# Substitutions in a minibinder against the CFA/I fimbrial subunit C usher protein

The target was the CFA/I fimbrial subunit C usher protein of the Klebsiella/Raoultella group, possibly a single domain of it.

Target sequence: MVNTNFSGKGRMMAQINGQNYPLTGKSNFISLPPYAEYKVELMNDKNSEDSVDIVNGRRNKVVLYPGNVSVINPEIKQLVTVFGRVKDRRGGYYANADIHNHIGKTRTDELGEFAMDVDKRYPVITLVDKFGGICEVDLDLREAKGAVWVGEIPCEIQQQTASVTGDIKNVY

Starting binder sequence: MSESEAEAMLERFLRRLEQAVDRGEKSSEELLRMLRFLMNKAERYGHSHKFRSRFRRLLRRIRRRQ

All structures and binding effects here were computed rather than measured, and may be mistaken.

## Helix 1 and the target's Phe83

Trial 1 combined Phe13Met and Arg23Phe in the binder's first helix. Phe13 had rested against target Thr81, Phe83, Ala115, Met116 and Asp117, whereas Arg23 had no lasting contact. The variant was a far poorer predicted binder, and the starting design remained the parent sequence. No reliable binding pose emerged. Loss of the aromatic ring from a largely nonpolar patch was a plausible cause, although the substitutions were not separated.

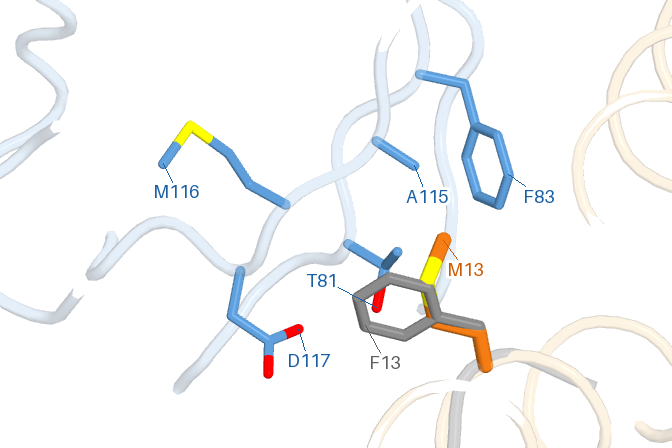
Phe13Met laid onto the earlier pose beside target Thr81, Phe83 and Ala115 to Asp117, with the old side chain gray, the new one orange and target residues blue. Only one of the repeated predictions is pictured each time, with dashes for its possible hydrogen bonds; the discussion ignores those that don't recur across predictions.

## Helix 2 and the neighboring target strands

Trial 2 introduced Asn40Arg in the second helix, where asparagine had made no consistent contact. The modelled interaction got stronger, and the variant became the parent sequence. Arg40 formed salt bridges with target Asp109 and Glu113, and binder Glu30 gained a hydrogen bond to the backbone of target Trp149. The long, positively charged side chain probably reached an acidic patch that asparagine could not.

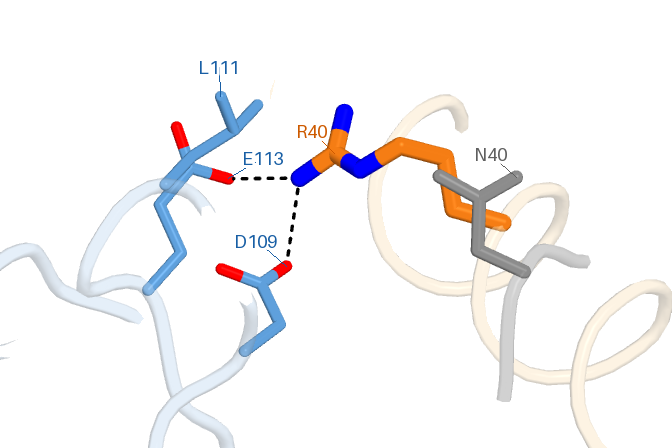
Asn40Arg with target Asp109, Leu111 and Glu113.

In trial 3, Met34Asn replaced a side chain nestled among target Phe83, Ala147, Val148 and Trp149. The variant was predicted to bind much more weakly and was dropped. It could not be placed confidently on the target, probably because a short polar amide was a poor filling for this hydrophobic site.

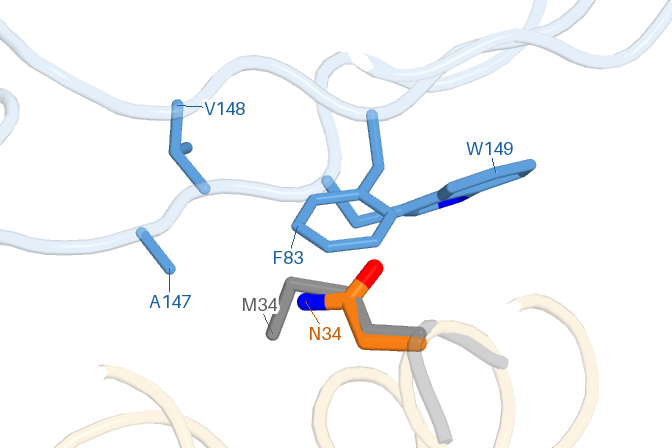
Met34Asn laid onto the earlier pose, with target Phe83, Ala147, Val148 and Trp149.

Trial 4 paired Met34Leu, at the same site, with Arg44Tyr, which replaced an arginine salt-bridged to target Glu110. The pair was computed to be strongly unfavorable, so the parent sequence stayed. Again there was no dependable pose. Branched leucine may have fitted less well than flexible methionine, but the loss of the arginine's charge could also have contributed.

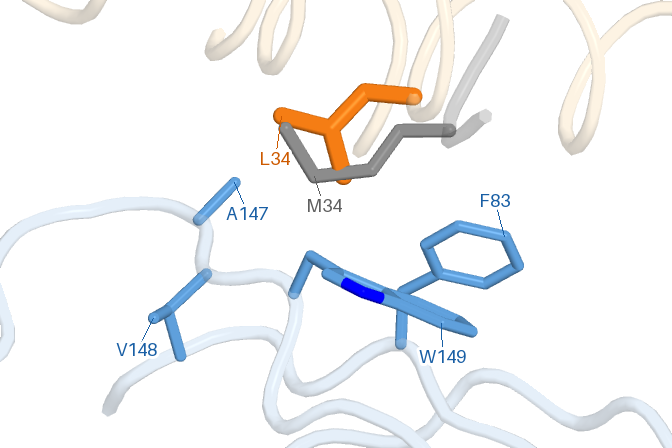
Met34Leu with target Phe83, Ala147, Val148 and Trp149.

## Helix 1 from the rim to the center

Trial 5 tested Gln19Asn, where the binder's glutamine had only grazed target Lys46. Predicted binding was essentially unchanged, and the substitution was not kept. The shorter Asn19 found no regular partner, suggesting that the original contact had contributed little.

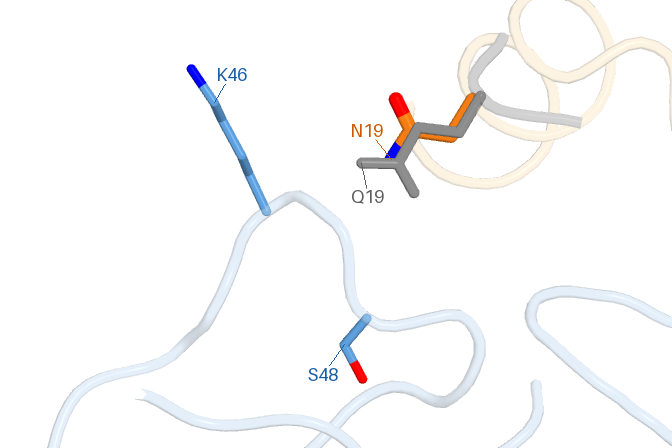
Gln19Asn near target Lys46 and Ser48.

Arg23His and Arg33Val made up trial 6. In the parent sequence, Arg23 lay against target Glu49 and Arg33 against target Trp149. The modelled interaction got weaker, and both were discarded. His23 still touched Glu49 and added a hydrogen bond to it, while Val33 still touched Trp149, so the contacts did not explain the decline. Reduced positive charge or less coverage of the tryptophan ring might have mattered.

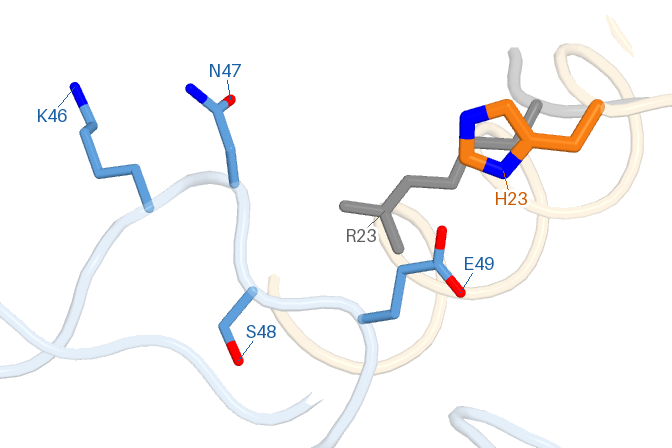
Arg23His with target Lys46, Asn47, Ser48 and Glu49.

In trial 7, Phe13Tyr added a hydroxyl to the ring that contacted target Thr81, Phe83, Ala115, Met116 and Asp117. This variant was predicted to bind more tightly and became the parent sequence. Tyr13 kept those contacts except Met116, which reappeared in later models along with a hydrogen bond to the Asp117 backbone. Tyrosine probably suited the site by preserving aromatic packing while offering a polar group at its edge.

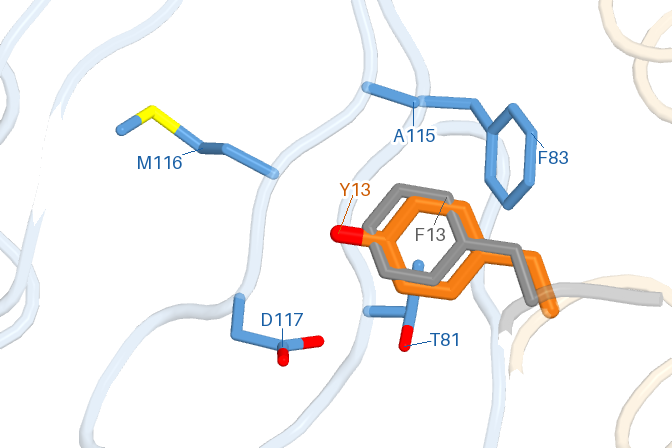
Phe13Tyr with target Thr81, Phe83, Ala115, Met116 and Asp117.

Trial 8 reversed a charge with Arg16Glu, where the arginine had touched and hydrogen-bonded to target Ser51. The computed effect was about neutral, and Arg16 was retained. Glu16 lay against target Gly146, while binder Tyr13 exchanged packing against target Asp117 for a hydrogen bond to it. A positive charge at position 16 therefore appeared dispensable.

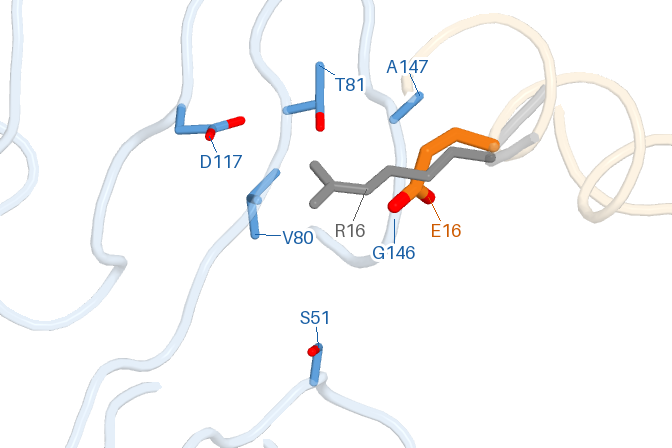
Arg16Glu with target Ser51, Val80, Thr81, Asp117, Gly146 and Ala147.

## The flanks of helix 2

Trial 9 made the conservative substitutions Glu30Asp and Lys41Arg. Glu30 had packed against target Trp149 and hydrogen-bonded to its backbone, and Lys41 had brushed target Thr106. The result was a better predicted binder, and both were carried into the parent sequence. Asp30 kept the packing without the hydrogen bond, while Arg41 hydrogen-bonded to the backbone of target Arg107. A close approach between the like charges of binder Glu25 and target Glu49 also disappeared. The new bond or the eased repulsion may have helped, but neither substitution could be credited alone.

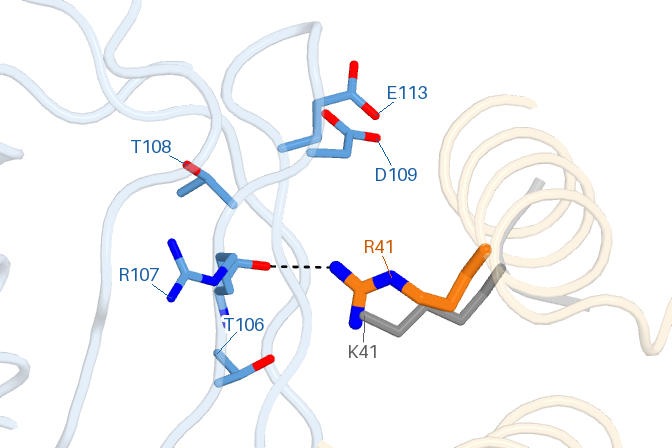
Lys41Arg with target Thr106 to Asp109 and Glu113.

## The surface from Thr81 to Trp149

Trial 10 combined Arg16Ser and Asp30Met. Arg16 now hydrogen-bonded to target Ser51 and Thr81 and formed a salt bridge with Asp117, while Asp30 touched target Trp149. The modelled interaction got much weaker, and the pair was rejected. Ser16 kept only the Thr81 bond, and Met30 still touched Trp149. Since position 16 had tolerated charge reversal, replacing the acid at position 30 was the likelier cause, though this was unproven.

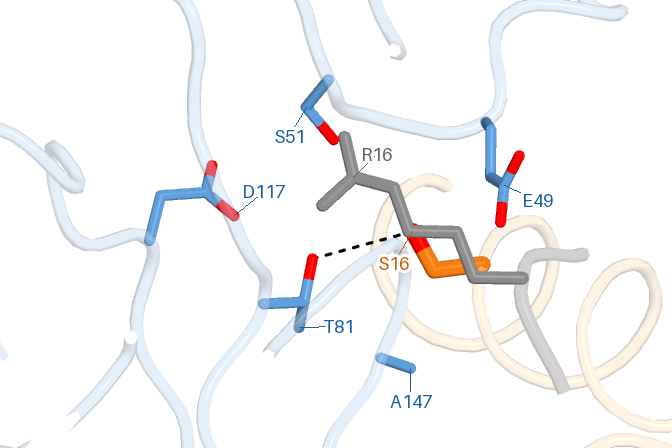
Arg16Ser with target Glu49, Ser51, Thr81, Asp117 and Ala147.

In trial 11, Met34Phe put a ring in place of the methionine lying among target Phe83, Ala147, Val148 and Trp149. The substitution was computed to be highly unfavorable and was not adopted. Phe34 touched only Phe83. Binder Leu38 lost its own contact with that residue, and binder Glu25 lost a salt bridge to target Lys145. The rigid ring probably fitted badly and displaced its neighbors, suggesting that shape mattered here as well as hydrophobicity.

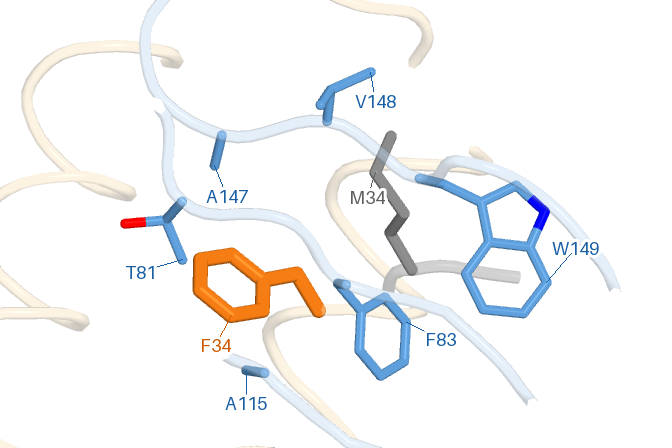
Met34Phe with target Thr81, Phe83, Ala115 and Ala147 to Trp149.

Trial 12 applied Phe37Val to a residue spanning target Phe83, Asp109, Glu113, Phe114 and Ala115. Predicted binding stayed about level, and the parent sequence was unchanged. Val37 retained Phe83, Glu113 and Phe114. Binder Arg41 moved its backbone hydrogen bond from target Arg107 to Ala115, and the binder's Glu25 salt bridge was lost. A smaller nonpolar side chain apparently sufficed, perhaps helped by the shift of Arg41.

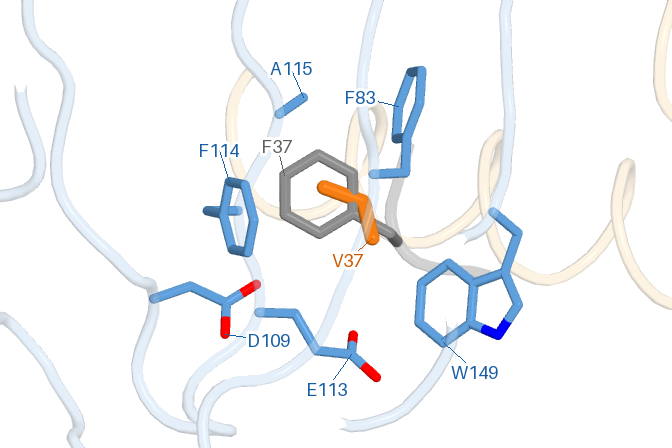
Phe37Val with target Phe83, Asp109, Glu113 to Ala115 and Trp149.

Trial 13 joined Arg16Leu with Asp30Phe, replacing the binder's polar links to target Ser51, Thr81 and Asp117 and the acid beside target Trp149. The variant was predicted to bind far more weakly and was set aside. Leu16 packed against Thr81, and Phe30 spread across target Ala147, Val148 and Trp149. However, binder Tyr13 lost its hold on Asp117, and the binder's Glu25 salt bridge was absent. Broader nonpolar contact at position 30 evidently did not ensure a better fit.

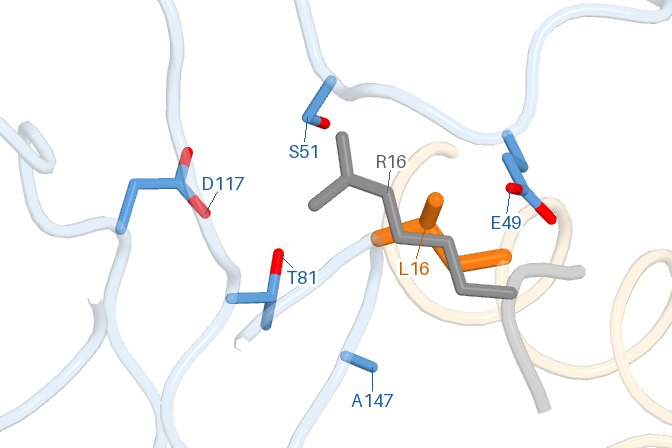
Arg16Leu with target Glu49, Ser51, Thr81, Asp117 and Ala147.

## Helix 1, the connecting loop and the Ala147 strand

Trial 14 examined Gln19Tyr, with the glutamine now lying against target Glu49. The modelled interaction was about as strong as before, and Gln19 stayed. Tyr19 made no persistent contact, and the bonds from binder Arg16 to target Ser51 and binder Glu25 to target Lys145 were lost. These peripheral interactions seemed to count for little.

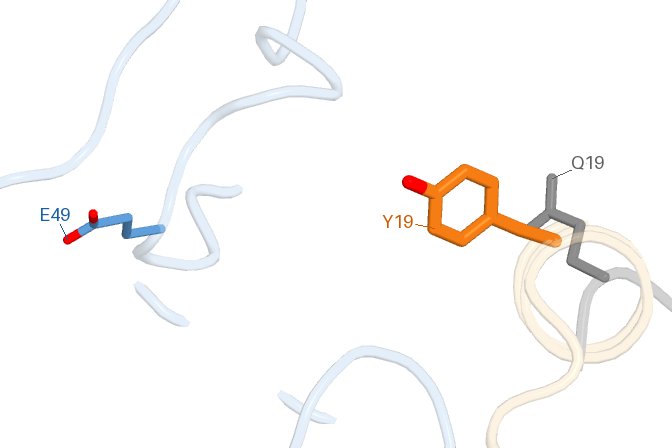
Gln19Tyr near target Glu49.

In trial 15, Lys26Thr accompanied Met34Phe. Lys26, in the binder's loop, had hydrogen-bonded to the backbone of target Lys145 and Ala147, and Met34 had occupied its hydrophobic site. This was a much poorer predicted binder, and neither substitution was kept. Thr26 bonded only to Ala147, while Phe34 touched Phe83 and Ala147 but missed Val148 and Trp149. Binder Tyr13 again lost target Asp117, and binder Glu25 its salt bridge. Met34Phe alone had caused a large decline and probably accounted for this one.

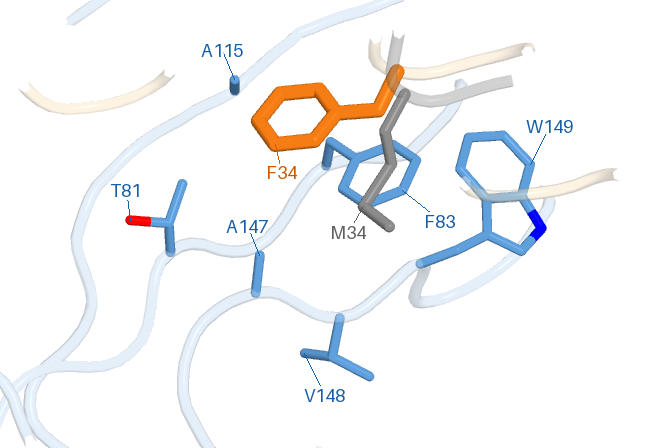
Met34Phe with target Thr81, Phe83, Ala115 and Ala147 to Trp149.

Trial 16 tested Arg16Leu alone, replacing the arginine bonded to target Ser51, Thr81 and Asp117. Predicted binding hardly changed, and the parent sequence stood. Leu16 packed against Thr81, binder Arg23 gained a hydrogen bond to the backbone of target Lys46, and binder Tyr13 lost its bond to the Asp117 backbone. This tolerance implicated Asp30Phe, alone or in combination, in the decline of trial 13.

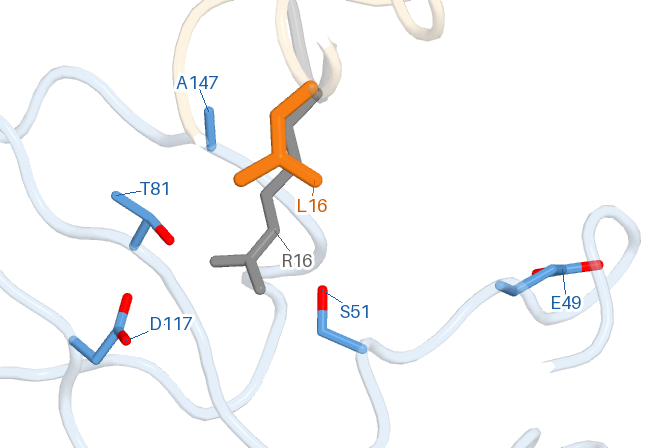
Arg16Leu with target Glu49, Ser51, Thr81, Asp117 and Ala147.

Trial 17 combined Glu11Arg and Lys26Ala. Glu11 had no regular target partner, while Lys26 bonded to the backbone of target Lys145 and Ala147. The pair was computed to be roughly neutral and was not carried forward. Neither new residue made a stable contact. Binder Leu17 gained packing against target Phe83, and the binder's Glu25 salt bridge was lost. The loop's polar contacts thus appeared expendable or easily offset.

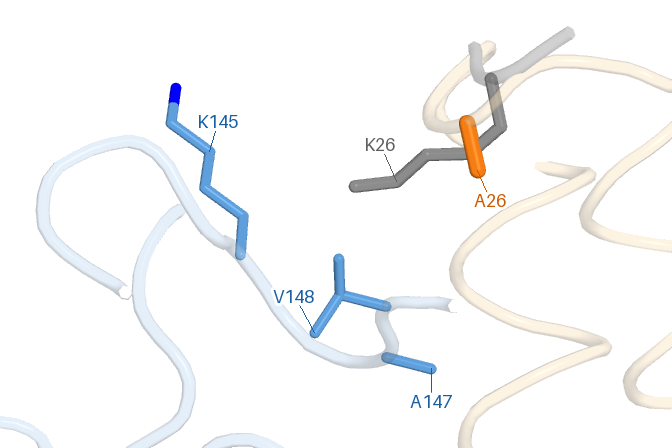
Lys26Ala near target Lys145, Ala147 and Val148.

## The interface as a whole

The best design came from trial 9 and carried Phe13Tyr, Glu30Asp, Asn40Arg and Lys41Arg. It was predicted to bind much more tightly than the starting design, with a confidently modelled interface.

Final binder sequence: MSESEAEAMLERYLRRLEQAVDRGEKSSEDLLRMLRFLMRRAERYGHSHKFRSRFRRLLRRIRRRQ

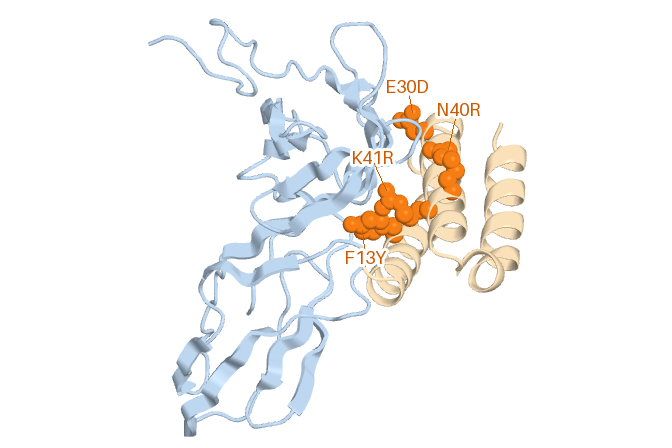
The final complex, with the target pale blue, the binder pale orange and side chains that differ from the start as orange spheres.

The predictions favored a nonpolar center around target Phe83, bordered by polar contacts. Binder position 13 was best served by tyrosine, packed near target Thr81 and Ala115 and within reach of Asp117. Position 34 favored flexible methionine against target Phe83, Ala147, Val148 and Trp149, while position 37 accepted either phenylalanine or valine. Arginine at position 40 suited target Asp109 and Glu113, and Asp30 and Arg41 were favored as a pair. Positions 16 and 19 tolerated varied side chains, and Lys26 appeared replaceable.

The predictions argued most clearly against a short polar or bulky aromatic residue at position 34. Hydrophobic residues at position 30, leucine at 34, methionine at 13 and the loss of arginine at 23, 33 or 44 also appeared in poorer predicted binders, but only in paired substitutions, so their individual costs remained uncertain.